Substitutions in a minibinder against a nuclear transport factor 2 family protein

A glutamate on one of the target's helices stood out at this site, surrounded in the starting model by a tyrosine, an isoleucine, a leucine and a proline from the binder. The target was a nuclear transport factor 2 family protein from Alphaproteobacteria, and the binder was a 75-residue minibinder. All structures and all gains or losses in binding were computed, and none was checked by experiment.

Target sequence: MNSDLSRAKQMAREFFDLANKDGLEAAVAILPDDCIWWNAKTVTDRKGILEVARSVTQQLAEPLSFTISTMTAEDDRVAVEAQSSALLTNGSRYANQYHFLFFLRGDEIARVNEHCDTDHAVSIFGALA

Starting binder sequence: GKKVYAPPFFIPYKGENVFVIITAEEEKPGVFKVEVLNLNLNGPKVILEFTITDKKNDPKAVLKEAVKKLKELLQ

Folding the sequences together gives this model.
Amino acid sequence: MNSDLSRAKQMAREFFDLANKDGLEAAVAILPDDCIWWNAKTVTDRKGILEVARSVTQQLAEPLSFTISTMTAEDDRVAVEAQSSALLTNGSRYANQYHFLFFLRGDEIARVNEHCDTDHAVSIFGALA
Amino acid sequence: GKKVYAPPFFIPYKGENVFVIITAEEEKPGVFKVEVLNLNLNGPKVILEFTITDKKNDPKAVLKEAVKKLKELLQ
Repeated sequence: MNSDLSRAKQMAREFFDLANKDGLEAAVAILPDDCIWWNAKTVTDRKGILEVARSVTQQLAEPLSFTISTMTAEDDRVAVEAQSSALLTNGSRYANQYHFLFFLRGDEIARVNEHCDTDHAVSIFGALA
Repeated sequence: GKKVYAPPFFIPYKGENVFVIITAEEEKPGVFKVEVLNLNLNGPKVILEFTITDKKNDPKAVLKEAVKKLKELLQ
């Protein structure tokens, strides 16, 4: 029981560790092809979130940094509260707060529900050029 | 050529606000194919595409022009 929940939390931690070390694209690339990524604005598969990761990454002046504040696990789910920040090439600073819900399937992340300040994300990344 | 990305944003499309990613890729010298991708459960879908010619071969200028042209097509 406790060792299974610790392993589940470690899987979520490894996703963010990879994002911090090698960038968003690298972290997304470890997800299975049929992984579902949801946020309040859209839902897509691995191909779609990979396009988002590439778009975001091209805007960054420094690596996007995630900091996990807490994790809660039950059954096949891990809830993660986290923060991220990065300076963009246009001089803006992105700094957001998240609640991620990871749905696990064996040793894979099958779905991610991403909750964040979507107004902030849109104002920083989604502004029309 | 290598694909370049504009920042993602929302556009009004067919009565809804949709989240899009604009990409540009050089198909031949100075000629760029621009795709506007909308995301969904079946992956990204191209909802608009057009060509931009830029003899200076400057991807940032192409993306800026692509956003401008997209705004014109939506109005």

Each candidate carried substitutions in the binder and was compared with the reference, the best design up to that point.

Candidate 1. A6P and P8I altered a binder loop where Ala6 made a backbone hydrogen bond to target Ser55 and Pro8 grazed target Ser55, Phe125 and Gly126. The pair was expected to hurt binding greatly, and no reliable pose emerged. Proline lacks a backbone NH and restricts the chain, which may have disturbed the loop, although either substitution could have been responsible.

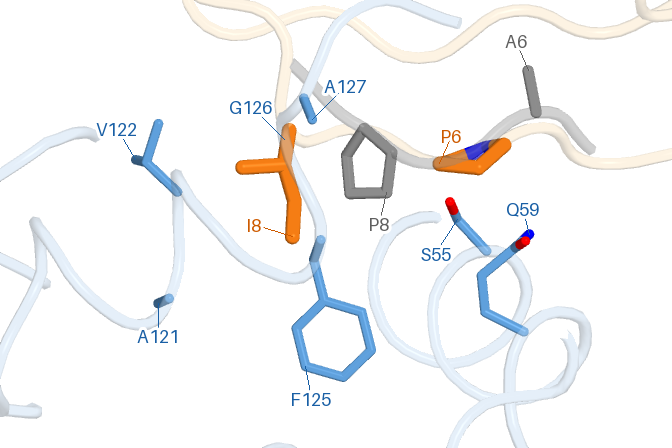
A6P and P8I overlaid on the reference pose near target Ser55 and Phe125, with old side chains gray, new ones orange and target residues blue. In every panel, a dashed line is a polar contact in that particular model; the text counts only contacts that most of the models share.

Candidate 2. A6V replaced the same alanine, and F9I replaced a strand residue lying against target Gly126 and Leu128. Together they were expected to hurt. Val6 only brushed target Ser55, Ile9 found no lasting partner, and binder Tyr5 lost its backbone bond to target Gln59. Crowding by valine and the shorter reach of isoleucine were both plausible causes.

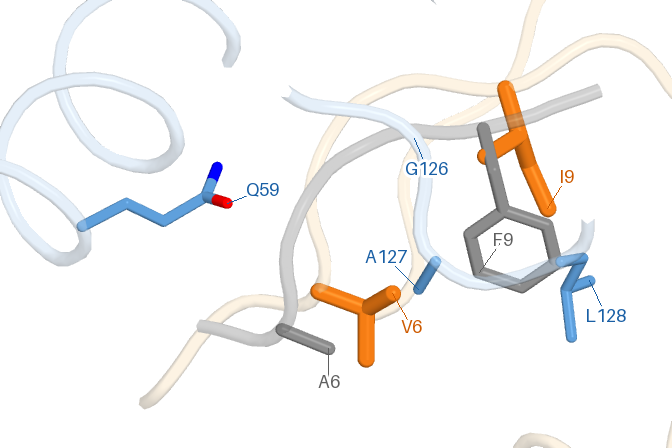
A6V and F9I with target Gln59, Gly126, Ala127 and Leu128.

Candidate 3. Y5F and N40D came together. The binder's loop residue Tyr5 had hydrogen-bonded to target Glu51, rested on Glu51, Arg54, Ser55 and Gln58, and made backbone bonds to Gln58 and Gln59. Binder Asn40, in a strand, had a backbone bond to target Thr44. The combination was expected to hurt badly, and the binder could not be placed with confidence. Losing the tyrosine hydroxyl or adding negative charge at the interface might have explained this.

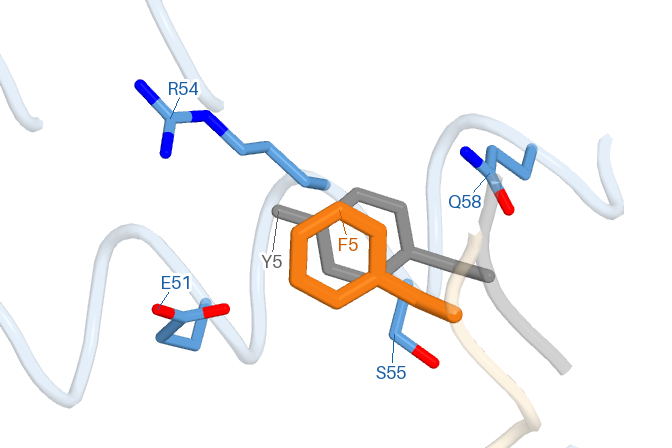
Y5F beside target Glu51, Arg54, Ser55 and Gln58.

Candidate 4. Y5D took that tyrosine off the target helix, while F19L shortened a strand residue touching target Thr42. These were expected to hurt severely, and they left the pose uncertain. Aspartate probably sacrificed ring packing and repelled target Glu51, but its effect was not isolated.

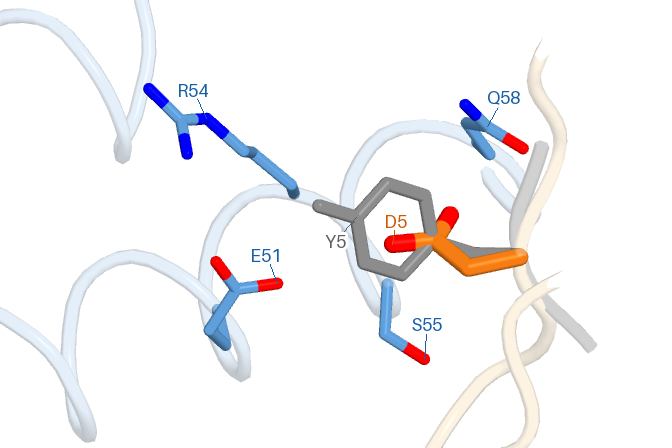
Y5D overlaid on the reference pose near target Glu51 and Arg54.

Candidate 5. P7R replaced a loop proline nestled against target Gln59 and Phe125. On its own it was expected to hurt greatly, with no dependable complex modelled. The compact, rigid ring likely shaped the loop and fitted this spot better than a long, charged chain.

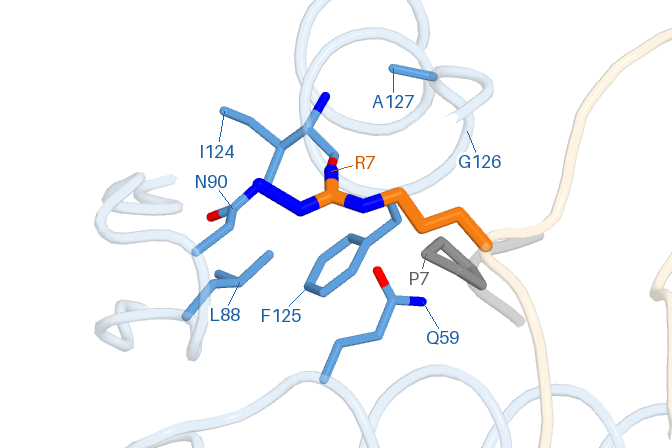
P7R among target Gln59, Leu88, Asn90 and Phe125.

Candidate 6. F9E put glutamate where phenylalanine had met target Gly126 and Leu128. The expectation was that it would hurt badly. No convincing pose remained, perhaps because a carboxylate was poorly suited to this nonpolar patch.

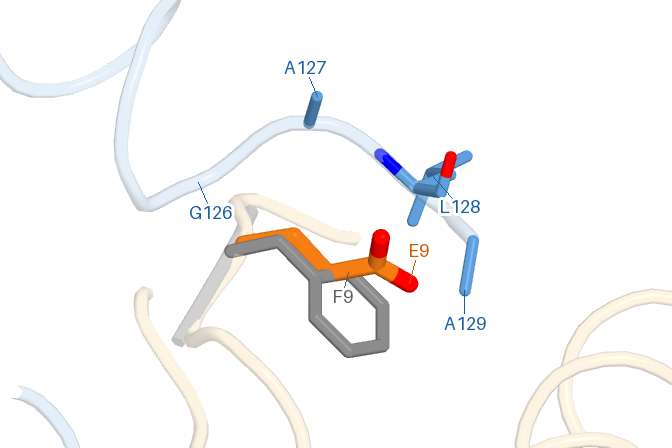
F9E overlaid on the reference pose beside target Gly126 through Ala129.

Candidate 7. N40L changed the strand residue whose backbone bonded to target Thr44. It was expected to hurt severely, and the binder's placement became unreliable. Leucine could in principle have made the same backbone bond, so the contacts did not explain the loss.

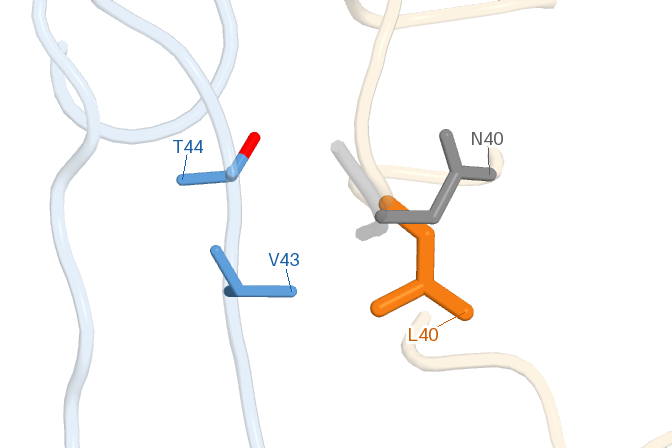
N40L next to target Val43 and Thr44.

Candidate 8. L37M exchanged a strand leucine resting on target Glu51 for methionine. This was expected to help greatly, and the candidate replaced the starting design as the reference. Met37 only grazed that glutamate, so added contact did not account for the gain. A flexible, unbranched chain may have let the surfaces settle together more easily.

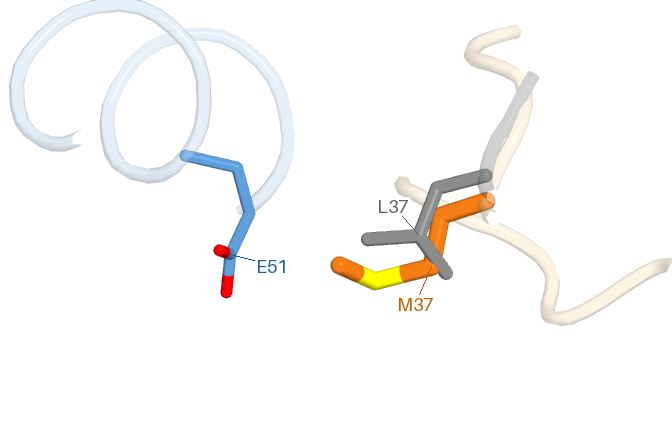
L37M beside target Glu51.

Candidate 9. L39Q introduced an amide where a strand leucine lay against target Thr44 and Gly48. It was expected to hurt badly and gave no trustworthy pose. Leucine probably covered the surface left open by the target's glycine, where a polar group would have been costly to bury.

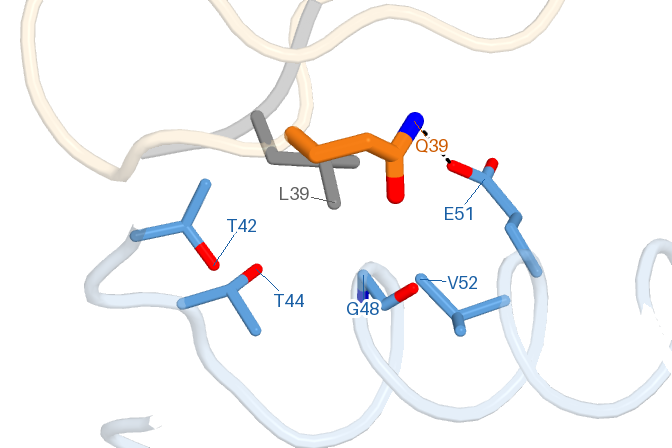
L39Q with target Thr42, Thr44, Gly48 and Val52.

Candidate 10. N40L was paired with the loop substitution G43R, at positions whose backbones bonded to target Thr44 and Asp45, respectively. The two were expected to hurt greatly, and the pose was unresolved. N40L had already done similar harm alone, so the effect of arginine could not be judged.

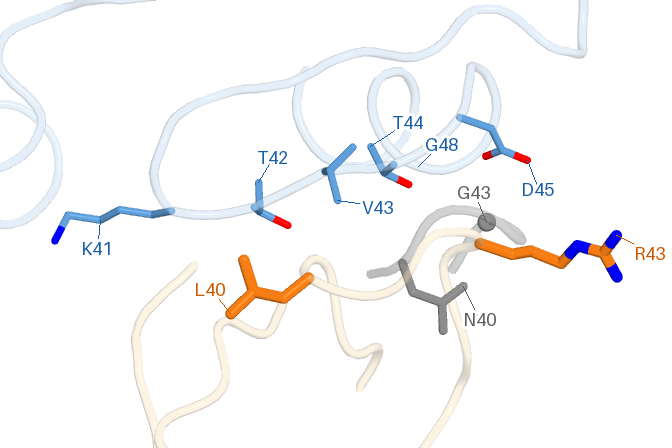
N40L and G43R overlaid on the reference pose near target Thr44 and Asp45.

Candidate 11. P7N replaced the proline that, in this reference, touched target Gln59 and Leu128. The change was expected to hurt severely. Asn7 hydrogen-bonded to target Gln59 and to the backbone of Phe125 and Ala127, but binder Tyr5 lost its bond to target Gln59 and binder Leu39 left target Thr44. The new bonds apparently could not make up for a looser loop.

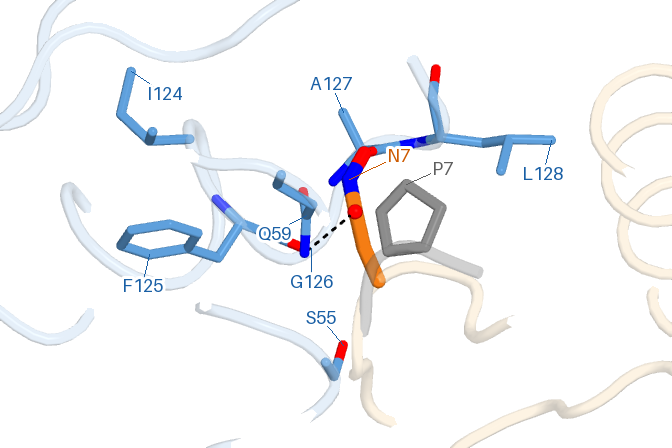
P7N among target Gln59, Phe125, Ala127 and Leu128.

Candidate 12. F19M changed a residue then resting on target Val52, and N42D changed a loop residue grazing target Asp45. The pair was expected to help, and both were carried into the reference. Met19 lightly touched target Thr42 and Val52, while Asp42 stayed marginal. Binder Pro8 gained contact with target Val56, although binder Leu39 lost target Thr44 and binder Gly43 lost its bond to target Asp45. A subtle reseating may have helped, but neither substitution could be credited alone.

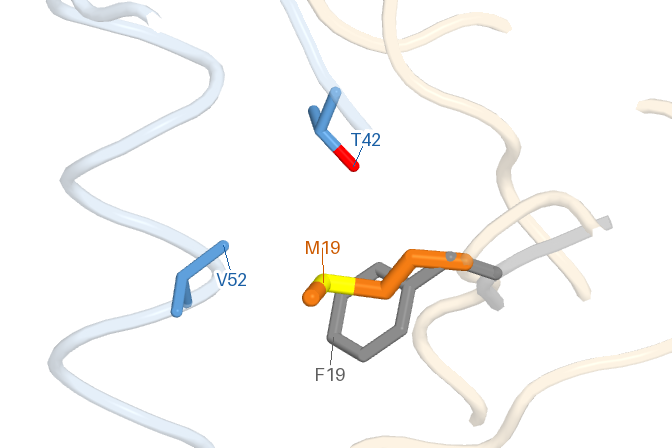
F19M near target Thr42 and Val52.

Candidate 13. Y5F removed the hydroxyl bonded to target Glu51, and F10R replaced a strand phenylalanine lying on target Lys41 and Val122. This combination was expected to hurt badly, and no reliable pose was found. The missing hydrogen bond, or a positive charge beside the target's lysine, could have been the cause.

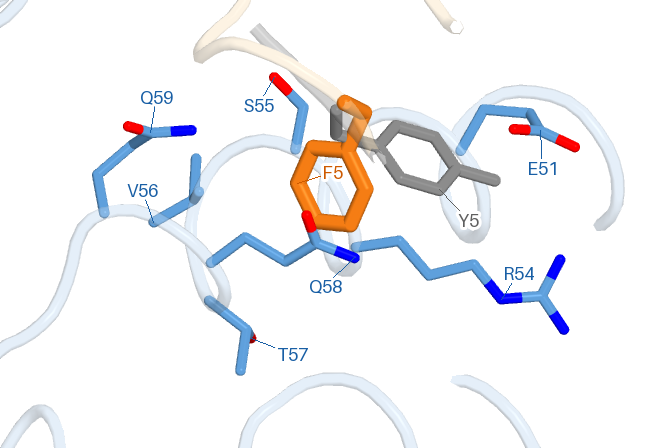
Y5F overlaid on the reference pose near target Glu51, Ser55 and Gln58.

Candidate 14. I21M altered a strand residue seated on target Glu51, Val52 and Ser55. Although conservative, the substitution was expected to hurt greatly, leaving the binder's position in doubt. Isoleucine's branched shape may have both stiffened the strand and fitted the target helix.

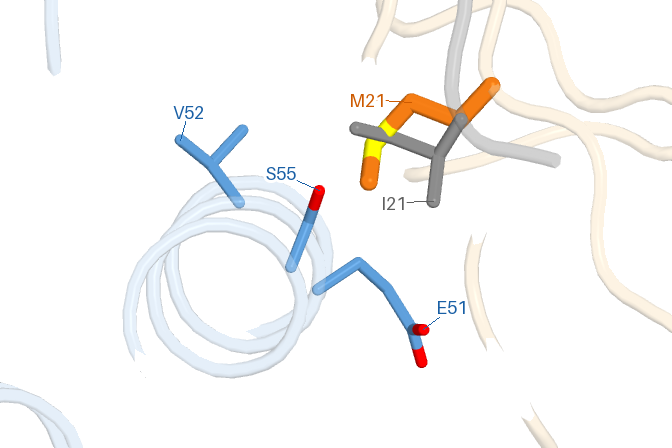
I21M against target Glu51, Val52 and Ser55.

Candidate 15. Y5L removed the ring lying along the target helix, and L39N replaced the leucine then touching target Thr42 and Gly48. They were expected to hurt severely, and no credible pose resulted. Lost packing at either position was a plausible reason.

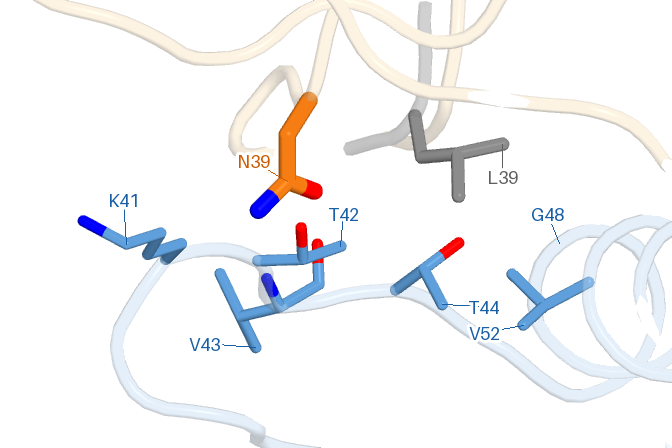
L39N overlaid on the reference pose near target Thr42, Thr44 and Gly48.

Candidate 16. P7Q replaced the proline, by then against target Gln59, Phe125, Leu128 and Ala129, while N40I changed the backbone partner of target Thr44. The pair was expected to hurt badly. Ile40 kept its bond, and Gln7 bonded to target Gln59 and the backbone of Ile124 and Ala127. However, binder Tyr5, Pro8 and Ile21 lost their respective contacts with target Gln59, Val56 and Ser55. This again suggested that proline organized the loop, though N40I may have contributed.

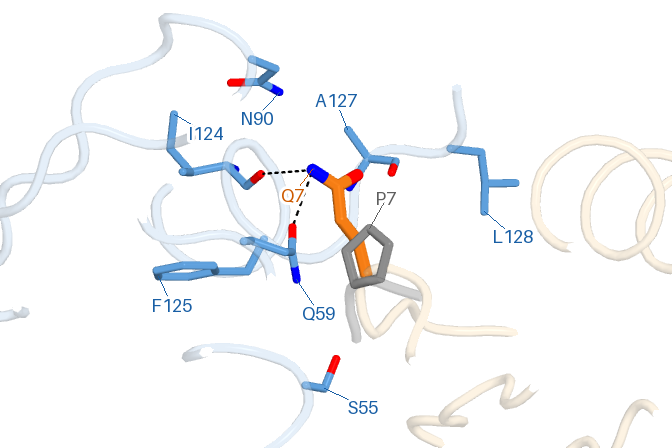
P7Q among target Gln59, Ile124, Phe125 and Ala127.

Candidate 17. P44M replaced a strand proline set against target Lys47, Gly48 and Glu51. Methionine here was expected to hurt greatly. It kept those partners, but binder Ile21 lost target Ser55 and binder Met37 lost target Glu51, as though the longer chain had nudged them away.

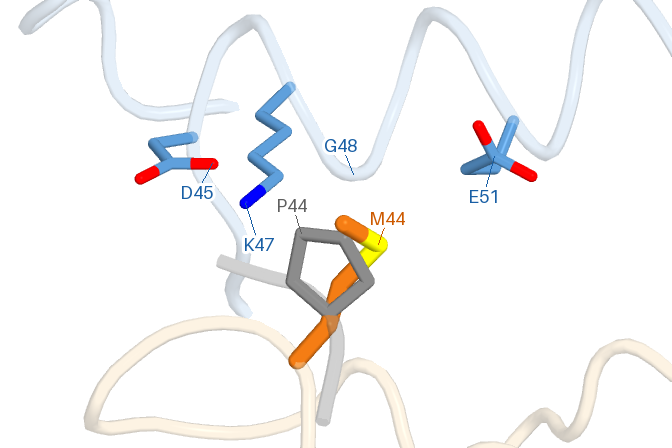
P44M beside target Asp45, Lys47, Gly48 and Glu51.

Candidate 18. A6G removed the methyl group from the loop residue bonded to target Ser55. It was expected to help, and this candidate became the reference. Gly6 kept that backbone bond and added one to target Gln59, and binder Leu39 regained target Thr44. Binder Lys3 and Pro8 gave up contacts with target Gln58 and Ser55, respectively. Glycine's small size and freedom probably let the backbone approach the helix more closely.

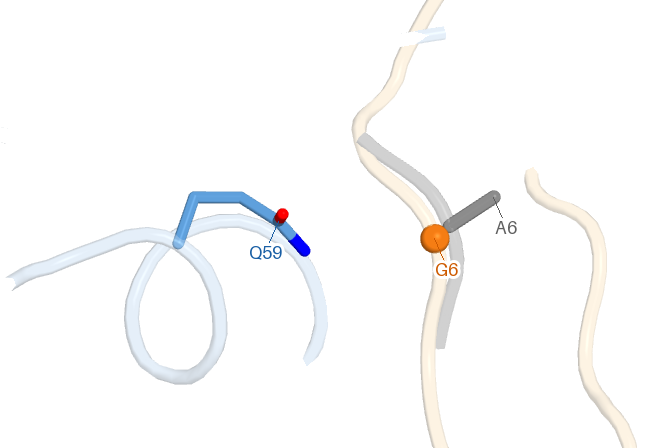
A6G near target Gln59.

Candidate 19. M37H replaced the methionine resting on target Glu51, and K64Y changed a helix residue with no lasting target contact. Together they were expected to hurt. His37 hydrogen-bonded to target Glu51 and Tyr64 brushed target Leu128, but the pose shifted and binder Tyr5 lost its bonds to target Glu51 and Gln59. Histidine may have competed with Tyr5 for the glutamate, although the substitutions were not tested separately.

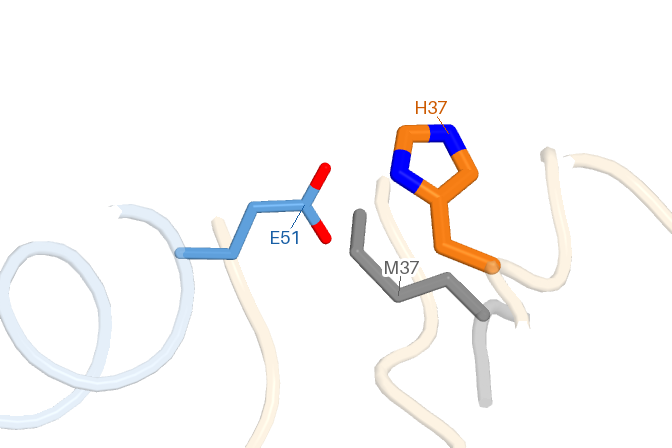
M37H beside target Glu51.

The best design overall was candidate 18, carrying A6G, F19M, L37M and N42D. It was predicted to bind far better than the starting design, and its interface was modelled with confidence.

Final binder sequence: GKKVYGPPFFIPYKGENVMVIITAEEEKPGVFKVEVMNLNLDGPKVILEFTITDKKNDPKAVLKEAVKKLKELLQ

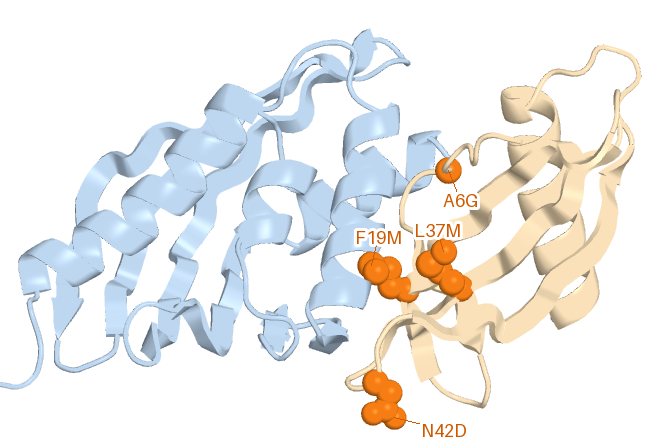
The final complex, with the target pale blue, the binder pale orange and side chains that differ from the start as orange spheres.

The predictions favored a binder loop fitted closely to the target helix: Tyr5 with its ring along the helix and its hydroxyl toward target Glu51, a tiny Gly6 for backbone bonds to target Ser55 and Gln59, and rigid Pro7 and Pro8 against target Phe125. Beside this loop, the best design kept aromatic Phe9 and Phe10 near the target's C-terminal end.

Across the binder's sheet, the predictions favored branched, nonpolar Ile21 and Leu39, flexible Met37, compact Pro44, and asparagine at position 40, whose backbone paired with target Thr44. Binder Met19 and Asp42 were favored as a pair, while Leu41 and Val67 supplied nonpolar contacts that were never varied. The predictions argued against charge at binder position 9, polar replacements at 7 or 39, leucine at 40, methionine at 21 or 44, and new hydrogen bonds gained at the expense of those made by Tyr5.